Reading a nuclease surface through its tyrosines

Start with a tyrosine. It sits on a helix of the target, a putative HNHc nuclease from Eubacteriales, and its side chain offers both a flat aromatic ring and a polar hydroxyl. A binder can pack on the one and hydrogen-bond with the other, so it is a good residue to keep in view. Every structure and every verdict on binding here was computed; none was measured.

The target sequence: MHEYAEIKGYRELENGTELKVFVPKDIREYLKKYQKGGKVESELRLDDPRYISSRQRKAIYATVNDISDWYGEVPEYLKELLKAYYMIEQDRKYFSLSNCSMTEARMFIDYLLEFALKHDVALSESGLERTDNIDRYLWMCLKHRKCCICGAKGELHHIDTIGMGNDRRTLDDSKHRKISLCRTHHTEAHTIGVDSFNAKYKVKGIVYKEGEIDGRLD

The starting binder, a 69-residue minibinder: MELLFELFFEIFKLSKNYEKLPSEKFVELLKKAKKELKKESDLDDDEVMLLQMYMMREARREAIEEAKK

Modelled complex:
Amino acid sequence: MHEYAEIKGYRELENGTELKVFVPKDIREYLKKYQKGGKVESELRLDDPRYISSRQRKAIYATVNDISDWYGEVPEYLKELLKAYYMIEQDRKYFSLSNCSMTEARMFIDYLLEFALKHDVALSESGLERTDNIDRYLWMCLKHRKCCICGAKGELHHIDTIGMGNDRRTLDDSKHRKISLCRTHHTEAHTIGVDSFNAKYKVKGIVYKEGEIDGRLD
Amino acid sequence: MELLFELFFEIFKLSKNYEKLPSEKFVELLKKAKKELKKESDLDDDEVMLLQMYMMREARREAIEEAKK
Repeated sequence: MHEYAEIKGYRELENGTELKVFVPKDIREYLKKYQKGGKVESELRLDDPRYISSRQRKAIYATVNDISDWYGEVPEYLKELLKAYYMIEQDRKYFSLSNCSMTEARMFIDYLLEFALKHDVALSESGLERTDNIDRYLWMCLKHRKCCICGAKGELHHIDTIGMGNDRRTLDDSKHRKISLCRTHHTEAHTIGVDSFNAKYKVKGIVYKEGEIDGRLD
Repeated sequence: MELLFELFFEIFKLSKNYEKLPSEKFVELLKKAKKELKKESDLDDDEVMLLQMYMMREARREAIEEAKK
């Protein structure tokens, strides 16, 4: 179950923070059903309360326009349709791009960019230029086997071993930084070196457990 | 599915401004349509989404063409 709530107060304790929370819905049956030893376990997400930025709004509209070109409909219609799919998949309530939180805008940008990666939508500008969350974007590129530089078909590469030759055996694969690159950009990384490549494109390798690609990191 | 296409067509035909169908109405429609599509096919969620998008586009285009008459 996911609900919007208001934090009405807090107090500092030795080992944490105690929150006073108001949920504007009757959740008593849920609380009774799922309590264990008088407690209900839950996750808490704290939003960034600042309004959507000009940069975030531009990224959203540009990405909607690219998907609109691919889909064959007017951008305003597609925007509402993609908001609906996002709301279903992420269990979100209605929001407006005129005044939503920065957190909501970031999550919607991530959704749109993942849509484009999944369906091979040609972006007029790199997803690296549009993302508000570089680590999440790089992870989505690994998940969908897309080059994080250009969006073409990519392969998983261990960025720490580029240029090491036969010494790969000494590295623990689960602790290795990973990146998704097409053949062209992988060759470039070898040619100019990893440090120069990362500086040129403003990218990095990311560490993840193998099972995390198949699951959600949120 | 013919019934689902007709549902989309009627919704767009009744919309006075089909460019501004609110996303809350889309949510209700898409959830219902997903249940119907999953009953009759082994489509995964991505395949269902793309099929829904295709059907709605074609239904919307037909509703616009009918309005020109």

That tyrosine is target Y85. Nearby, target Y71, Y77, L81, A84 and I88 add more aromatic and greasy surface, while target E73, E80 and D91 supply negative charge and K118 a positive one. The binder's helix 2 laid F26, V27 and L30 on the greasy part. Its helix 3 brought M49, Q52 and M53 to Y85, and R57 and R60 to the Y71-E73 stretch. Helix 1 contributed F12, which packed on Y77.

The first mutant carried S23->K, I64->R and K69->Q. These substitutions, placed in the starting design, were predicted to shift binding favorably. On helix 2, S23 had hydrogen-bonded to target E80; K23 formed a salt bridge with it and also packed on Y94. On helix 3, I64 had touched nothing steadily, whereas R64 paired with target E73. Residue 69, in the terminal loop, made no steady contact either way. Opposite charges probably helped, though the three changes were not separated. All three were carried into the working design.

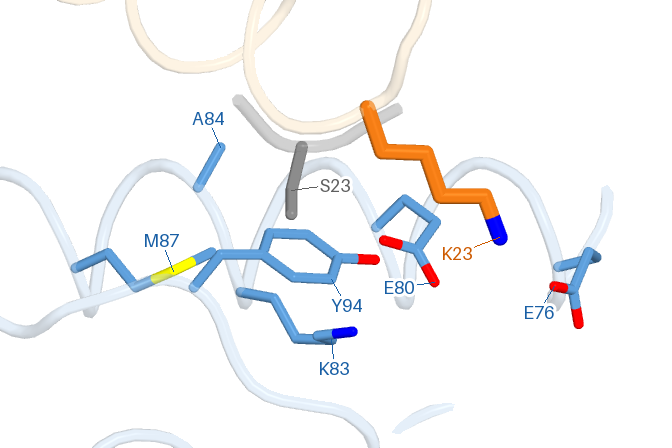
S23->K, with the old side chain in gray, the new one in orange and target residues, including E80, A84 and Y94, in blue. In every panel, a dashed line is a polar contact in that particular model; some don't hold up in repeat predictions, and the text doesn't count them.

Next came M49->V and M56->S, both on helix 3. Together they may have rendered the binder more potent than the working design, by prediction. V49 kept its packing on target Y85 but gave up M49's contacts with F115 and H119. S56 exchanged packing on L81 for a hydrogen bond to Y77. Elsewhere, S15 also hydrogen-bonded to Y77 and K31 gained a salt bridge with D91, while R60 lost its own with E73. A small polar side chain seems to suit the tyrosine's hydroxyl, but the pair was tested only together. Both substitutions were kept.

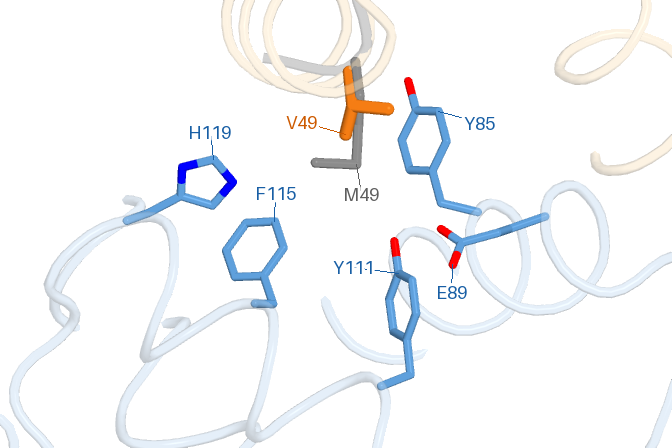
M49->V beside target Y85, F115 and H119.

The following mutant paired V49->F with S56->V. Predicted binding under these substitutions was severely impaired. F49 actually packed on more of the target, reaching L82, Y85 and F115, and V56 packed on Y77 and L81 but lost the serine's hydrogen bond. Meanwhile binder F26 came away from Y77, V27 from M87 and L30 from I88. One inference is that the bulkier ring at 49 cost helix 2 some of its fit. The working design stood.

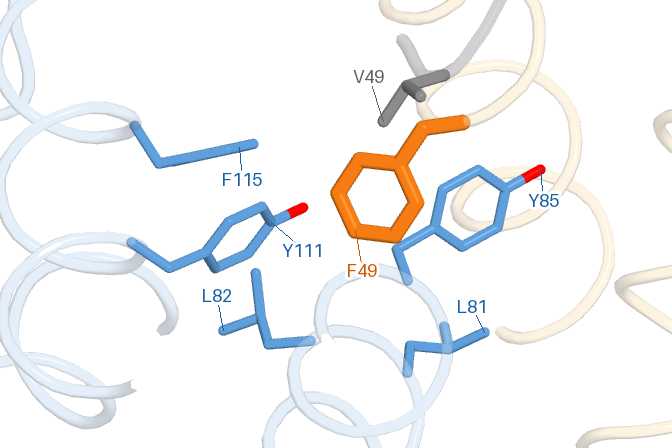
V49->F beside target L82, Y85 and F115.

Then F26->E was combined with S56->L. Following these substitutions, the binder was expected to bind the target less tightly than the working design. F26, on helix 2, had packed on target Y77 and L81; E26 had no steady contact. L56 packed on L81 without the hydrogen bond to Y77. R60 regained its salt bridge with E73, but S15 lost Y77 and K31 lost D91. A charged side chain is a poor substitute for an aromatic one on a greasy patch, which may be part of the reason. Neither change was kept.

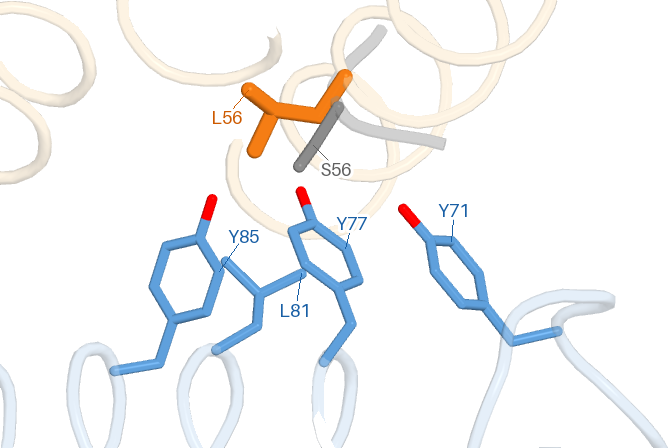
S56->L beside target Y77, L81 and Y85.

Another mutant joined Y18->N, F26->M and R60->W. Following them, predicted binding to the target was greatly reduced. On helix 1, Y18 had packed on target Y77 and E80, and N18 reached neither. M26 held L81 and picked up A84 but let go of Y77. W60 still packed on E73 and Y77, though without arginine's positive charge. The loss of aromatic packing on Y77 from two positions may have mattered; the trio can't be pulled apart. The working design was unchanged.

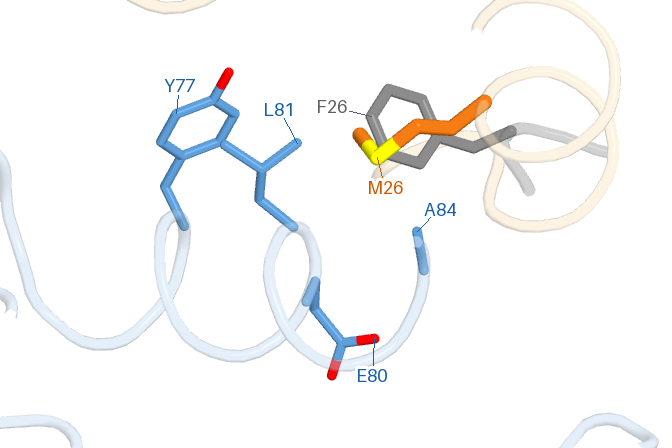
F26->M beside target Y77, L81 and A84.

S15->D, L30->V and R57->I were tried together. Placed in the working design, they were predicted to shift binding strongly and unfavorably. D15 lost the hydrogen bond to target Y77. V30 packed on L81 and A84 as well as Y85 and I88, so its contact list grew. I57 still packed on Y71, but the arginine side chain's hydrogen bond to the Y71 backbone was gone, as isoleucine's side chain cannot form one. K23 also lost its salt bridge with E80. Which change did most harm is unknown, and none was retained.

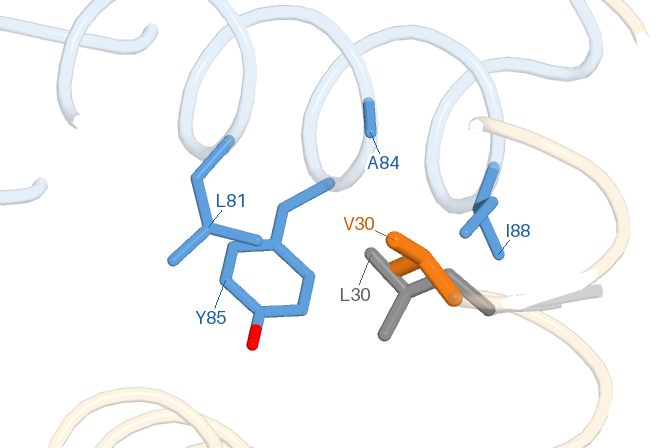
L30->V beside target L81, A84, Y85 and I88.

F26->K and Q52->L followed. They may have rendered the binder less potent than the working design, by prediction. K26, like E26 before it, made no steady contact where phenylalanine had packed on target Y77 and L81. On helix 3, L52 packed on Y85 but lost glutamine's hydrogen bond to it. With both signs of charge failing to hold the patch at 26, the position appears to want a greasy side chain. The working design carried on as before.

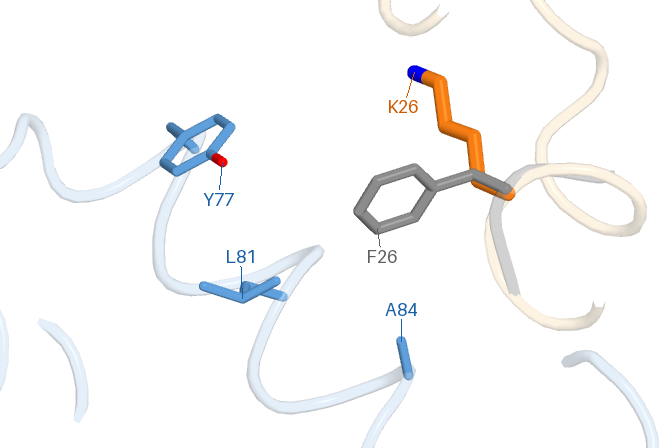
F26->K beside target Y77, L81 and A84.

The next mutant held L30->K and R61->D. Predicted binding under this pair was severely impaired. L30 had packed on target Y85 and I88, and R61 had made only marginal contact with G72. The model settled on no dependable arrangement for the mutant, so its new contacts can't be read. Placing a charge where leucine met a greasy surface is a plausible cause, though R61->D came along too. Both were dropped.

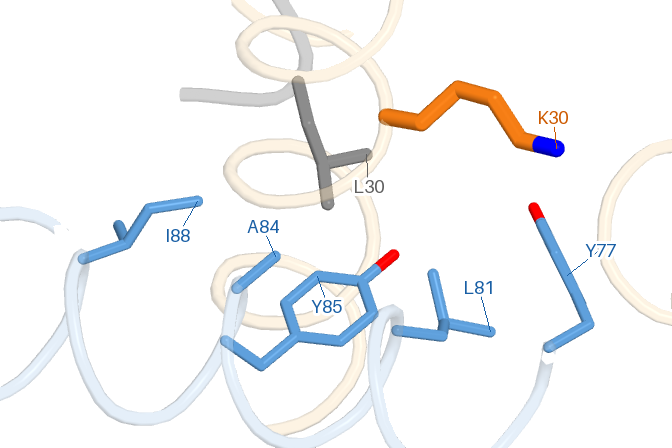
L30->K, with the mutant laid onto the earlier design's pose, near target L81, Y85 and I88.

S15->A was then joined to S56->T. With these substitutions, the binder was expected to bind less tightly than the working design. A15 packed on target Y77 but could not replace the serine side chain's hydrogen bond, a likely cost. T56 kept its own hydrogen bond to Y77. Q52 packed on Y85 and R60 bridged to E73, yet L30 lost I88 and K34 lost Y85. The serines stayed.

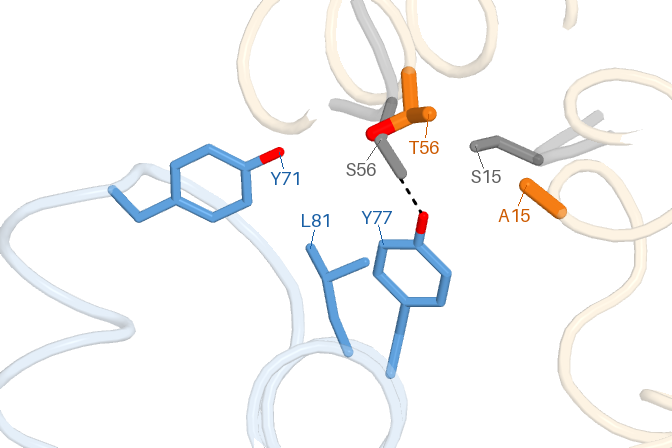
S56->T and S15->A around target Y77, with Y71 and L81.

V49->P and R57->K made up another mutant. Following them, predicted binding was greatly reduced. V49 had packed on target Y85, while R57 had packed on Y71 and G72 and hydrogen-bonded with the Y71 backbone. No trustworthy pose emerged to show what replaced those contacts. Proline disrupts helices, and position 49 lies in one, so that is a reasonable suspicion. The working design remained in place.

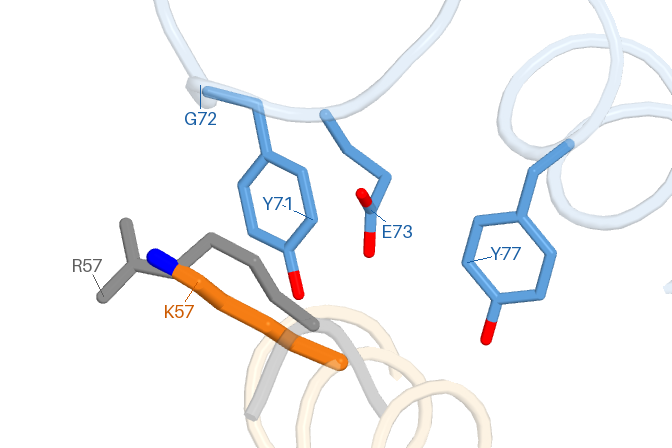
R57->K beside target Y71, G72 and E73.

E24->D and K31->L, both on helix 2, came next. Placed in the working design, they were predicted to shift binding strongly and unfavorably. The shorter D24 lost E24's packing on target Y94. L31 still packed on I88, but without a charge it could not keep lysine's salt bridge with D91. K23's salt bridge with E80 disappeared as well, while R60 gained one with E73. Neither substitution was adopted.

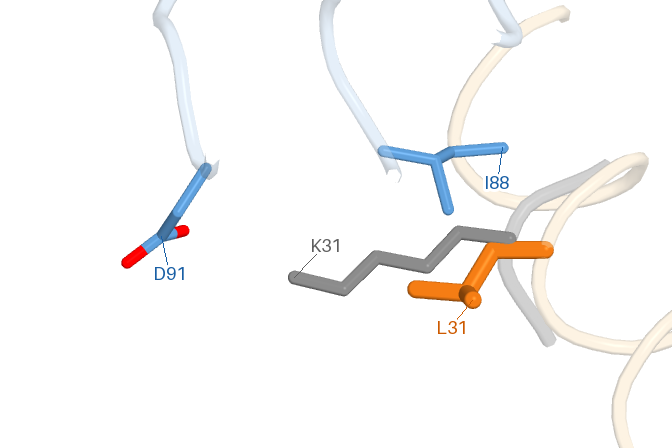
K31->L beside target I88 and D91.

E24->I, L30->P and R64->K were combined. They may have rendered the binder far less potent than the working design, by prediction. The contacts at stake were E24 on target Y94, L30 on Y85 and I88, and R64's salt bridge with E73. Again the predicted pose was too uncertain to say what became of them. A proline within helix 2 is a likely contributor, but the other two changes can't be cleared. All three were set aside.

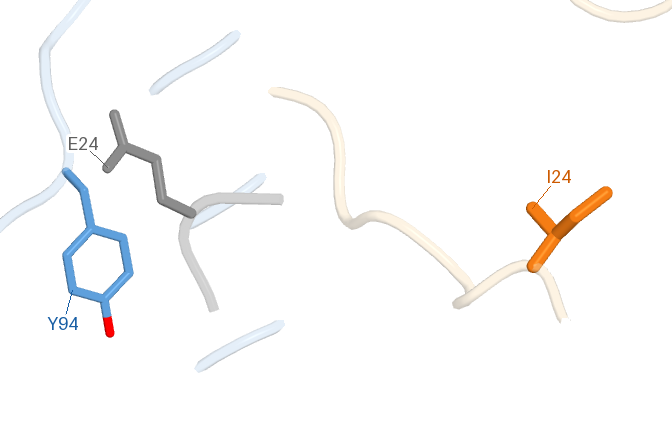
E24->I, with the mutant laid onto the earlier design's pose, near target Y94.

The next mutant brought E24->D, L30->N and D46->E. Predicted binding under these substitutions was impaired. This time D24 kept its packing on target Y94. E46, early in helix 3, held the salt bridge with K118 and added a hydrogen bond to H119. N30, however, made only faint contact with L81, A84, Y85 and I88, and K31 lost D91. Polar asparagine probably packs less well on that greasy surface than leucine. The working design kept its place.

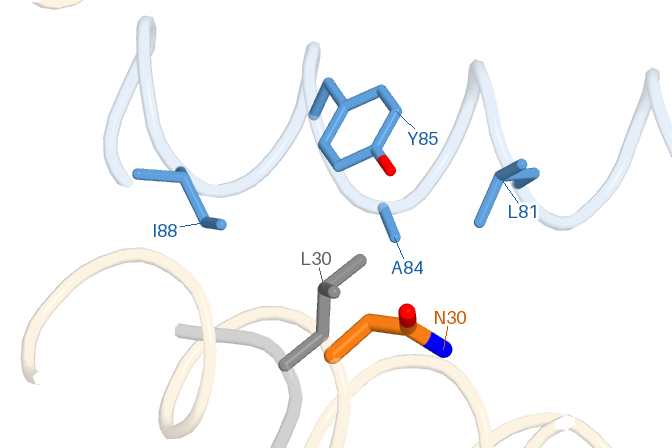
L30->N beside target L81, A84, Y85 and I88.

S15->A, E24->L and L50->T were tested together. Following them, the binder was expected to bind the target much less tightly than the working design. A15 packed on target Y77 without the hydrogen bond, L24 still packed on Y94, and T50 still packed on H119. Around them, Y18 left E80 for V74, and L30 swapped I88 for L81. These modest rearrangements don't account for so large a drop. None of the three was kept.

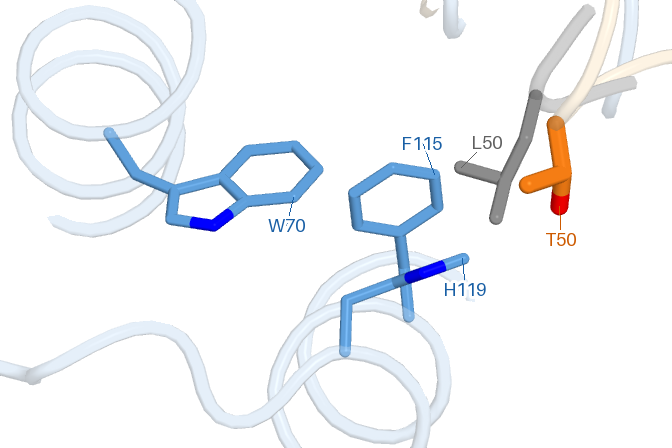
L50->T beside target W70, F115 and H119.

S15->Q went in with L30->M. Following the pair, predicted binding to the target was greatly reduced. Q15 preserved the hydrogen bond to target Y77. M30 stayed on Y85 but lost I88, while F26 lost Y77 and M53 lost L82. Some greasy packing went, yet the contacts alone don't explain the size of the fall. The working design was left as it stood.

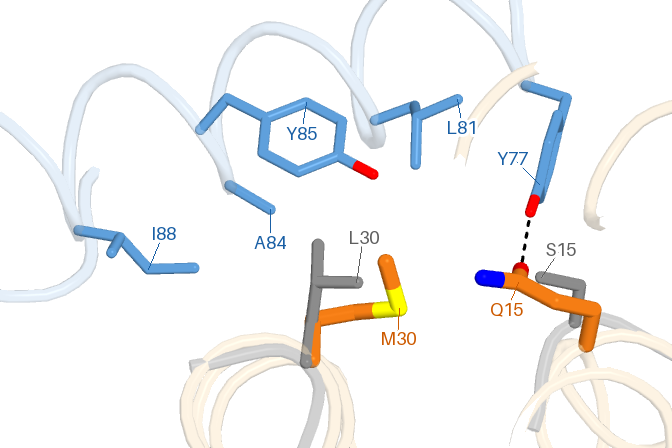
L30->M and S15->Q near target Y77, Y85 and I88.

The best design overall was therefore the one carrying S23->K, I64->R, K69->Q, M49->V and M56->S, predicted to bind far better than the start: MELLFELFFEIFKLSKNYEKLPKEKFVELLKKAKKELKKESDLDDDEVVLLQMYMSREARREAREEAKQ

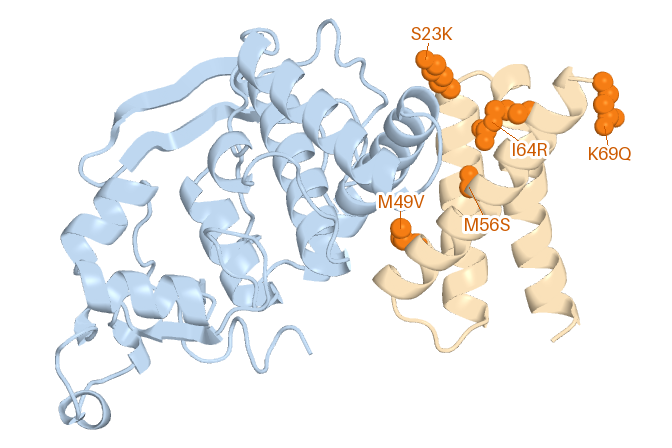
The whole final complex, with the target in pale blue, the binder in pale orange and the side chains that differ from the start as orange spheres.

What does this target want from a binder? The predictions favor greasy side chains on helix 2: phenylalanine at 26 for target Y77 and L81, and leucine at 30 for Y85 and I88. Every replacement tried at either position scored worse in company, even when some packing survived. At 49, valine looks preferable to the bulkier methionine and phenylalanine. Serines at 15 and 56 suit Y77, although keeping the hydrogen bond did not by itself rescue a mutant. Positive charge belongs at 23, 31 and 64, facing E80, D91 and E73, and arginine at 57 serves the Y71 backbone. An acid at 46 answers K118. Best avoided are charges at 26 and 30, and proline within the helices. Most of these substitutions traveled in groups, so treat each lesson as a strong hint, not an isolated effect.